Client: The site on this DUF5615 domain-containing protein mixes acidic side chains, hydrophobic ones and a strand with backbone groups to pair. How can a minibinder satisfy all of them?

Target: MKWLVDAQLPKRLSERLNELGQDSIHTLELPEANRTTDDQISQIADGQNRAVVSKDSDFLDSHLVTGSPKQFLWVKTGNLSNNALLTLFENKLIELESAFQQVDCVELTQADLILHQ

Starting binder: DELLSDEEVKRILIALLKALRKGEISEEEAIRILEEIFKRAPSPEGEIIVLKIRRYIIRFRNGNIPRIVQ

The two are predicted to dock like this:
Amino acid sequence: MKWLVDAQLPKRLSERLNELGQDSIHTLELPEANRTTDDQISQIADGQNRAVVSKDSDFLDSHLVTGSPKQFLWVKTGNLSNNALLTLFENKLIELESAFQQVDCVELTQADLILHQ
Amino acid sequence: DELLSDEEVKRILIALLKALRKGEISEEEAIRILEEIFKRAPSPEGEIIVLKIRRYIIRFRNGNIPRIVQ
Repeated sequence: MKWLVDAQLPKRLSERLNELGQDSIHTLELPEANRTTDDQISQIADGQNRAVVSKDSDFLDSHLVTGSPKQFLWVKTGNLSNNALLTLFENKLIELESAFQQVDCVELTQADLILHQ
Repeated sequence: DELLSDEEVKRILIALLKALRKGEISEEEAIRILEEIFKRAPSPEGEIIVLKIRRYIIRFRNGNIPRIVQ
């Protein structure tokens, strides 16, 4: 899948996704880097057919009401180390791809994927 | 009274969802507010969005959102 990882998440997550055969970019790679607004993130992701990956529930609310971002992964893993976060994504990647074939918004917890529709 | 614009409907719905998540309003209060927004929606598209959000809140409250464990 194609991903756009928000600046609140580690750049290493985007790099790990690419190592796993995905097409991921991180917000820091964008022209405005950490000044990129949530609306700009959503517009860029939608224009490039990427799912936005973020801890920020503002993207969920916008997705539900406006339809942008078109695809959203809501990260609700709590207090994970960066290494534990990367391991979780690696272990869940097949399920994440399967979930986005069914819905456009997925919530990731330490235990579950929750399919929002 | 007066109809809302489509942009006002969207702004109010986003604010409603934020307030609900923060626990500032109850699910019952949210449903009542959605009924008022529906009456004042300016278009069928606005009405459809309001009904979609209402269904989302009801499904999430009842735990009827599908889950994939592990």

Consultant: Every structure and binding effect here comes from computation, not measurement. The binder starts as the current lead, with helices 1 and 3 against the target's S57 to V65, and helix 3 also reaching its H116 and Q117. Replacements are always in the binder.

Client: What do I14->P and R21->K do?

Consultant: They are expected to hurt badly, leaving no reliable bound model. I14 rests on target V65, while R21 hydrogen-bonds to target S57 and pairs with D61. Proline may distort helix 1, and lysine offers fewer hydrogen-bond donors than arginine.

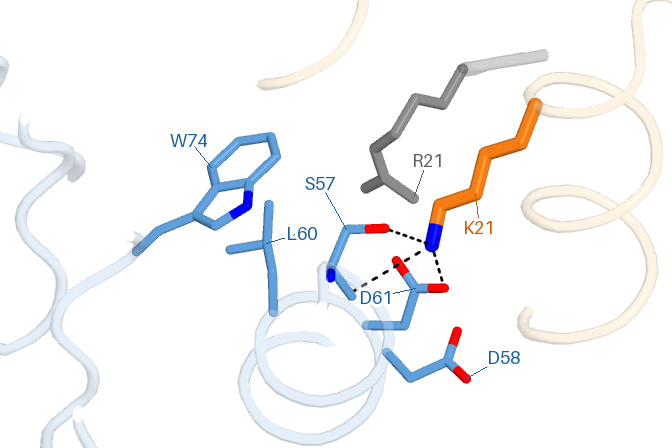
R21->K near target S57, D58 and D61, with the old side chain gray, the new one orange and target residues blue. These views use one predicted model apiece and draw its polar contacts as dashes; the text counts only contacts that most of the models share.

Client: L17->K with K18->H?

Consultant: This variant is predicted to bind far more weakly, and its placement is uncertain. L17 lies against target D61 and L64, and K18 forms a salt bridge with D58. Lysine probably suits that packing site poorly, while histidine is mostly uncharged.

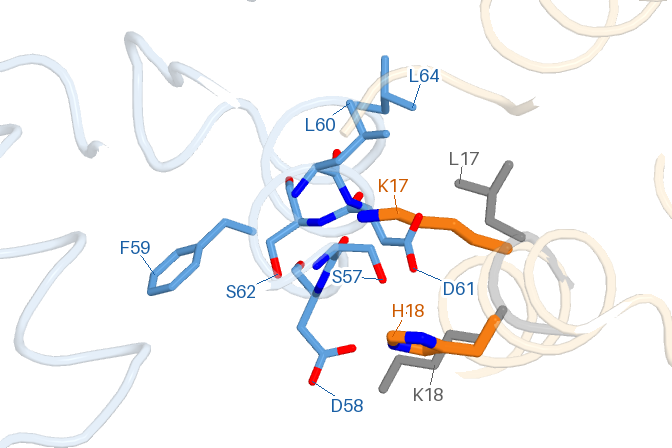
L17->K and K18->H, overlaid on the earlier pose, near target D58, D61 and L64.

Client: And L17->K alongside P66->M and I68->Y?

Consultant: Predicted binding is much worse, with no dependable pose. P66 and I68 only graze the target strand around L113. The lysine at 17 is a recurring suspect, though it is not isolated.

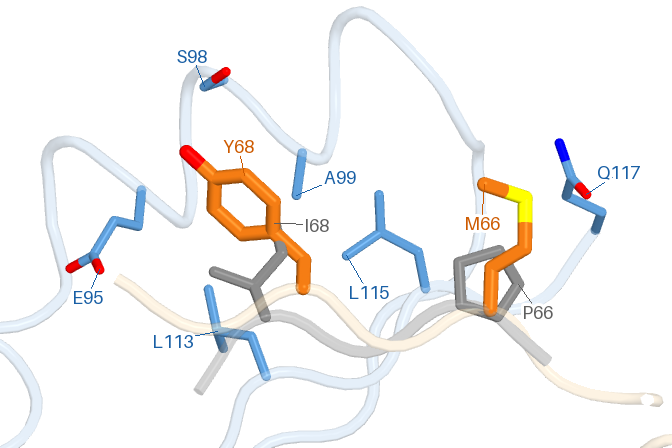
I68->Y and P66->M near target E95, L113 and L115.

Client: How about I14->T, K39->R and V69->L?

Consultant: Together they are expected to help, and all carry into the current lead. The longer L69 reaches target D112, where valine makes no lasting contact. T14 loosens its hold on target V65, and position 39 stays off the interface. Binder K18 also gains a bridge to target D61, and R59 settles against Q117. Credit cannot be divided.

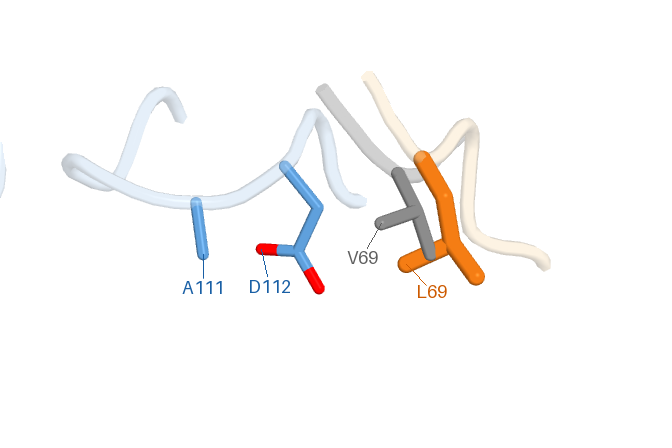
V69->L beside target A111 and D112.

Client: R59->K and P66->Y?

Consultant: The pair is predicted to bind far worse, without a trustworthy pose. In the current lead, R59 meets target Q117, and P66 both packs against L115 and hydrogen-bonds to its backbone. Losing proline's rigidity could unsettle that loop.

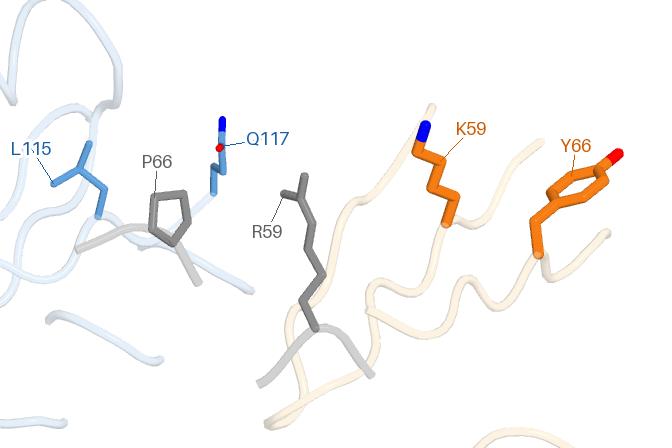
P66->Y and R59->K, overlaid on the earlier pose, near target L115 and Q117.

Client: What about I49->F and L69->F?

Consultant: Expect them to hurt greatly. Position 49 now only brushes target V65, and position 69 leaves D112. Binder I68 loses its backbone bond to target L113, and K18 its bridge to D61. Rigid rings may fit poorly where branched chains sit.

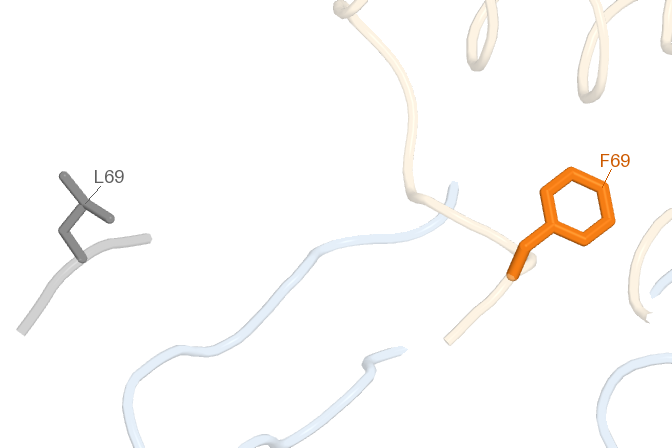
L69->F, with the old binder overlaid on the new pose and no target residue close enough to draw.

Client: K18->D with Y56->H?

Consultant: Much weaker binding is predicted. Aspartate gives up the bridges to target D58 and D61 and presumably repels them. H56 still packs against target L64 and H116 but lacks tyrosine's hydrogen bond to H116. Binder I68 and L69 also lose their hold on target L113 and D112.

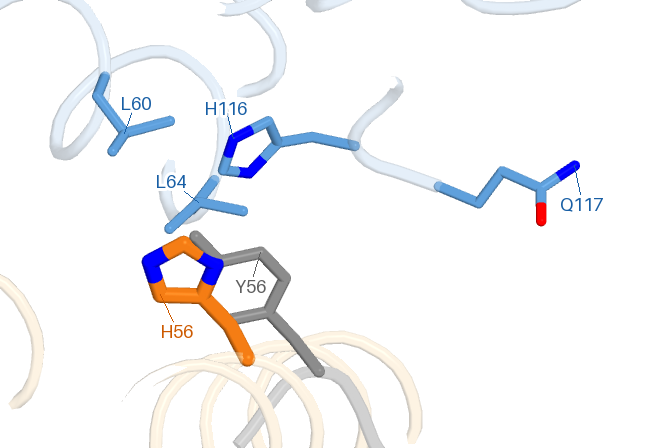
Y56->H among target L60, L64 and H116.

Client: R21->Y and R67->L?

Consultant: These are expected to hurt severely, and no convincing complex emerges. Each removes an arginine paired with a target acid: R21 with D61, R67 with D112. Neither new side chain supplies that charge.

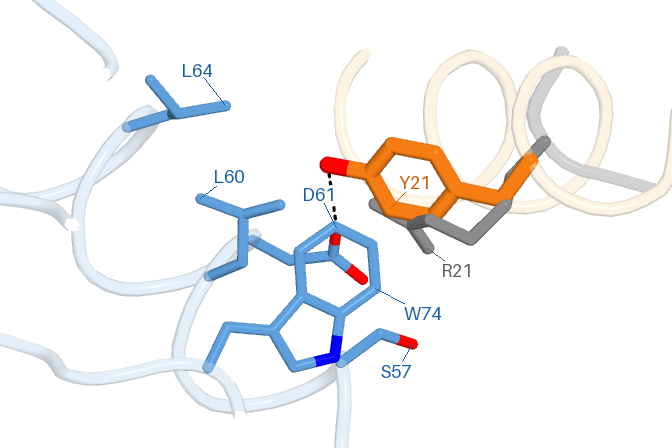
R21->Y near target S57, D61 and W74.

Client: K18->Q with L69->A?

Consultant: The variant is predicted to bind more weakly. Neutral glutamine only skims target D58 and D61, and alanine scarcely reaches D112. Lost charge and lost packing could both contribute.

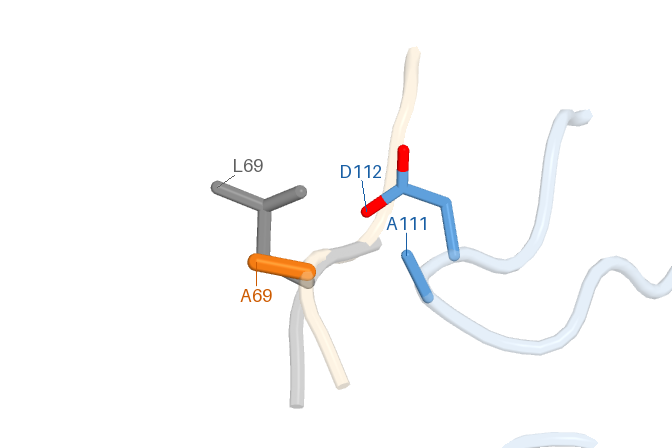
L69->A beside target A111 and D112.

Client: R21->L and P66->F?

Consultant: They are predicted to bind far worse. L21 trades the polar bonds to target S57 and D61 for packing on L60, and binder K18 and I53 lose target D61 and L64, respectively. F66 keeps its contacts with target L115, so I suspect position 21 more.

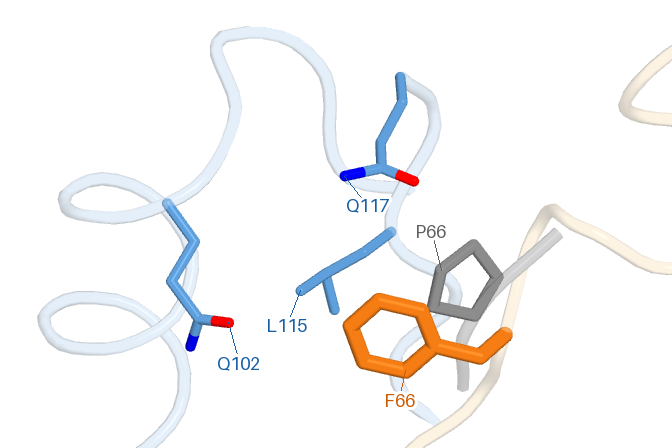
P66->F near target Q102, L115 and Q117.

Client: I49->L plus I65->F?

Consultant: This variant is predicted to bind more tightly and becomes the current lead. L49 maintains the packing on target V65. Where isoleucine touches only target I114, F65 spreads across I114 through Q117, and binder I68 picks up E95. That broader coverage plausibly outweighs K18 losing target D61, though neither replacement is tested alone.

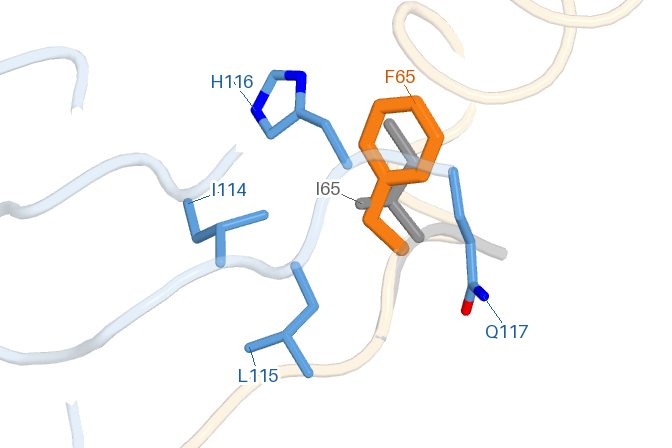
I65->F along target I114, L115, H116 and Q117.

Client: F60->L and N64->S?

Consultant: They are expected to help, so the current lead takes both. L60 gives up phenylalanine's contact with target H116, and position 64 has no steady partner either way. Binder K18 regains target D61, while L13 leaves V65. These contacts do not clearly explain the gain.

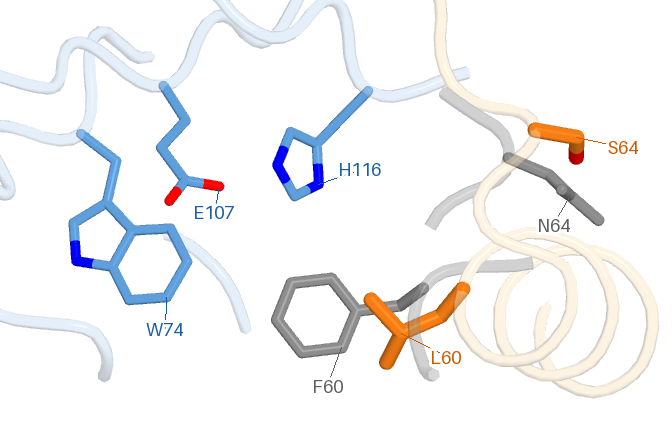
F60->L and N64->S near target W74, E107 and H116.

Client: K10->R with L60->M?

Consultant: Predicted binding is about the same, so neither is kept. Arginine lies against target V65 as lysine does, and position 60 remains out of contact.

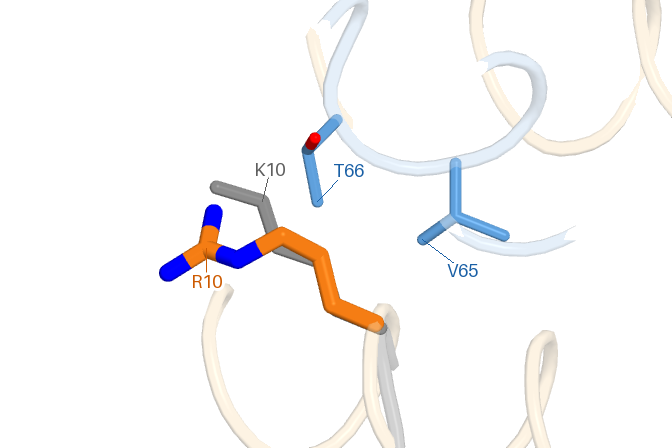
K10->R beside target V65 and T66.

Client: E8->Q and F38->Y?

Consultant: No real change is expected, and the current lead stands. Neither position engages the target, before or after.

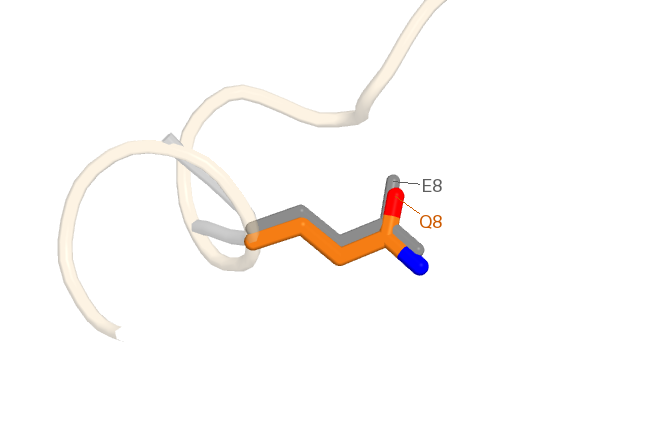
E8->Q, with no target residue close enough to draw.

Client: T14->W with Q70->E?

Consultant: That combination is expected to hurt. Q70 packs against target K92 and bonds to the A111 backbone, whereas glutamate puts negative charge near E95. W14 adds packing on target D58, D61 and S62, but binder R21 loses S57. Repulsion or crowding could be responsible.

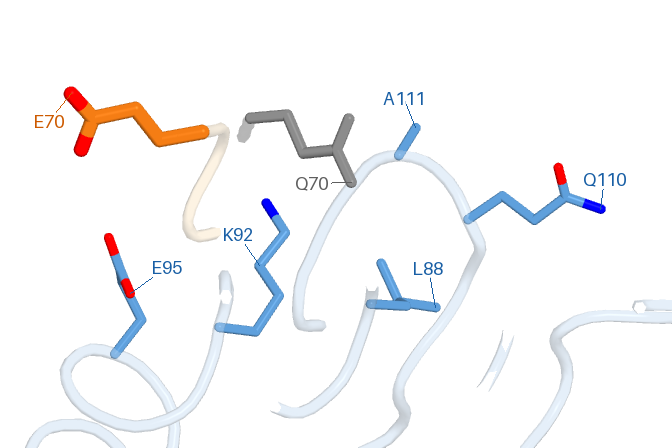
Q70->E near target K92, E95 and A111.

Client: K10->D and K18->T?

Consultant: The prediction is far weaker binding. D10 still touches target V65, but short, neutral T18 cannot bridge to D58 or D61, and binder R21 shifts from target S57 to L60. Less positive charge facing an acidic patch is the likely cost.

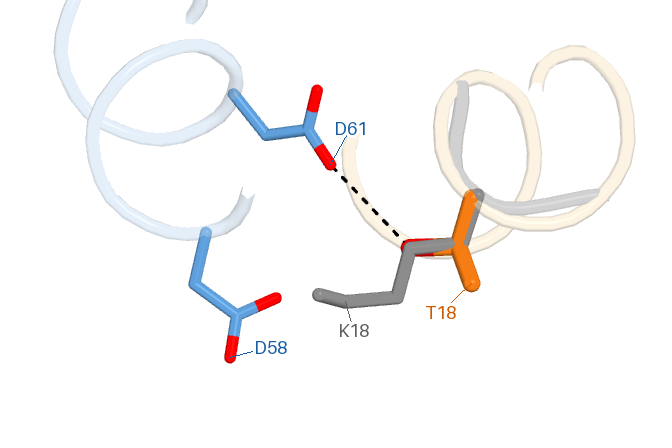
K18->T near target D58 and D61.

Client: E27->P with V50->T?

Consultant: It is predicted to bind about as well, and is not adopted. Both positions lie off the interface, although binder R21 loses its hydrogen bond to target S57.

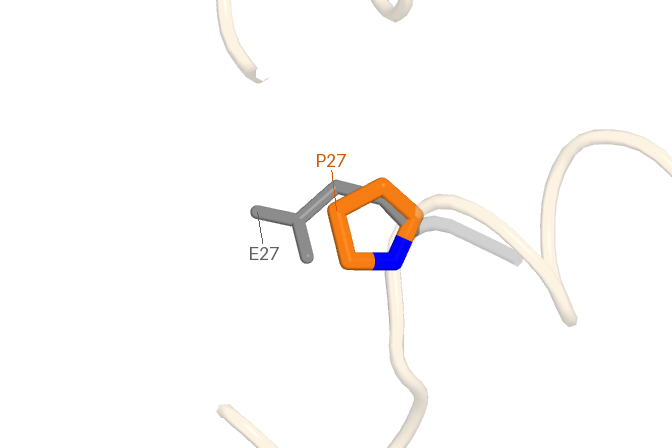
E27->P, with no target residue close enough to draw.

Client: S26->T and R59->K?

Consultant: Expected binding is essentially unchanged, so the current lead stays. Position 26 makes no lasting contact, and K59 keeps the packing on target Q117 while bonding to its backbone. This tolerance points to P66->Y as the likelier problem in the earlier pairing.

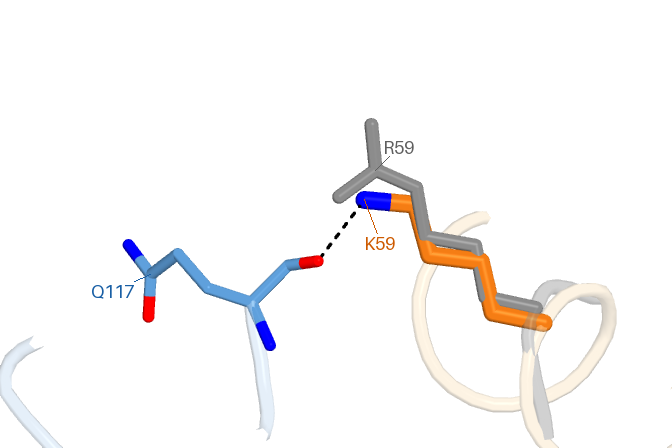
R59->K beside target Q117.

Client: K10->R with L17->A?

Consultant: They are predicted to bind much worse. R10 stays on target V65, but alanine no longer reaches L64, and binder K18 loses its bridges to D58 and D61. Since K10->R appears harmless earlier, the missing leucine probably matters most, perhaps by steadying helix 1 against the target.

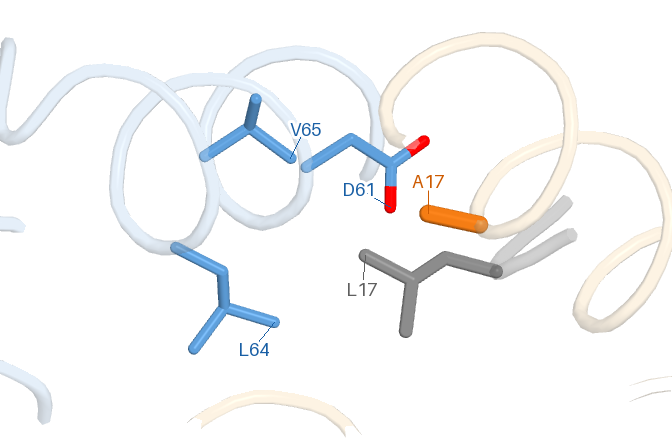
L17->A near target D61, L64 and V65.

Client: Which design comes out best?

Consultant: The current lead, carrying I14->T, K39->R, I49->L, F60->L, N64->S, I65->F and V69->L. It is predicted to bind far better than the start, with a confidently modelled interface.

Final binder: DELLSDEEVKRILTALLKALRKGEISEEEAIRILEEIFRRAPSPEGEILVLKIRRYIIRLRNGSFPRILQ

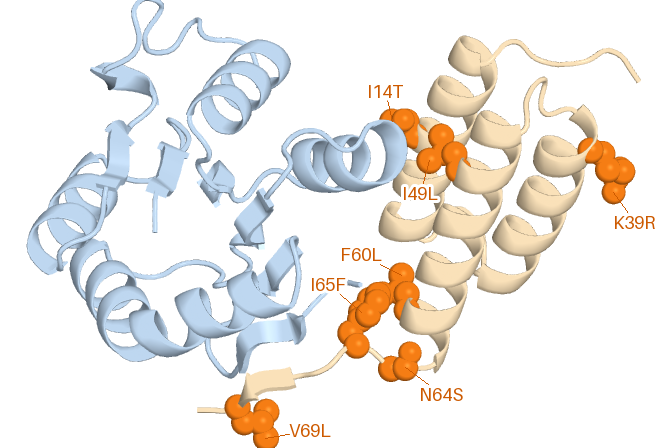
The final complex, with the target pale blue, the binder pale orange and side chains that differ from the start as orange spheres.

Client: So what does this target want from a binder?

Consultant: The predictions favor long, positive side chains at its acidic patch: binder K18 facing target D58 and D61, and R21 facing S57 and D61. Next to these, they favor aliphatic packing from binder L17, L49 and I53 on target L64 and V65, with Y56 hydrogen-bonding to H116.

Along the target strand, they favor binder F65 covering target I114 to H116, backbone pairing through P66, I68 and Q70, and both R67 and L69 against target D112. Binder positions 10 and 59 seem to accept lysine or arginine.

They disfavor shrinking or charging binder L17, removing the charge at 18, and replacing R21, even with lysine. Proline or tryptophan at 14, phenylalanine at 49 or 69, bulkier residues at 66 and an acid at 70 also look risky. Because replacements come in groups, each single-position preference remains an inference.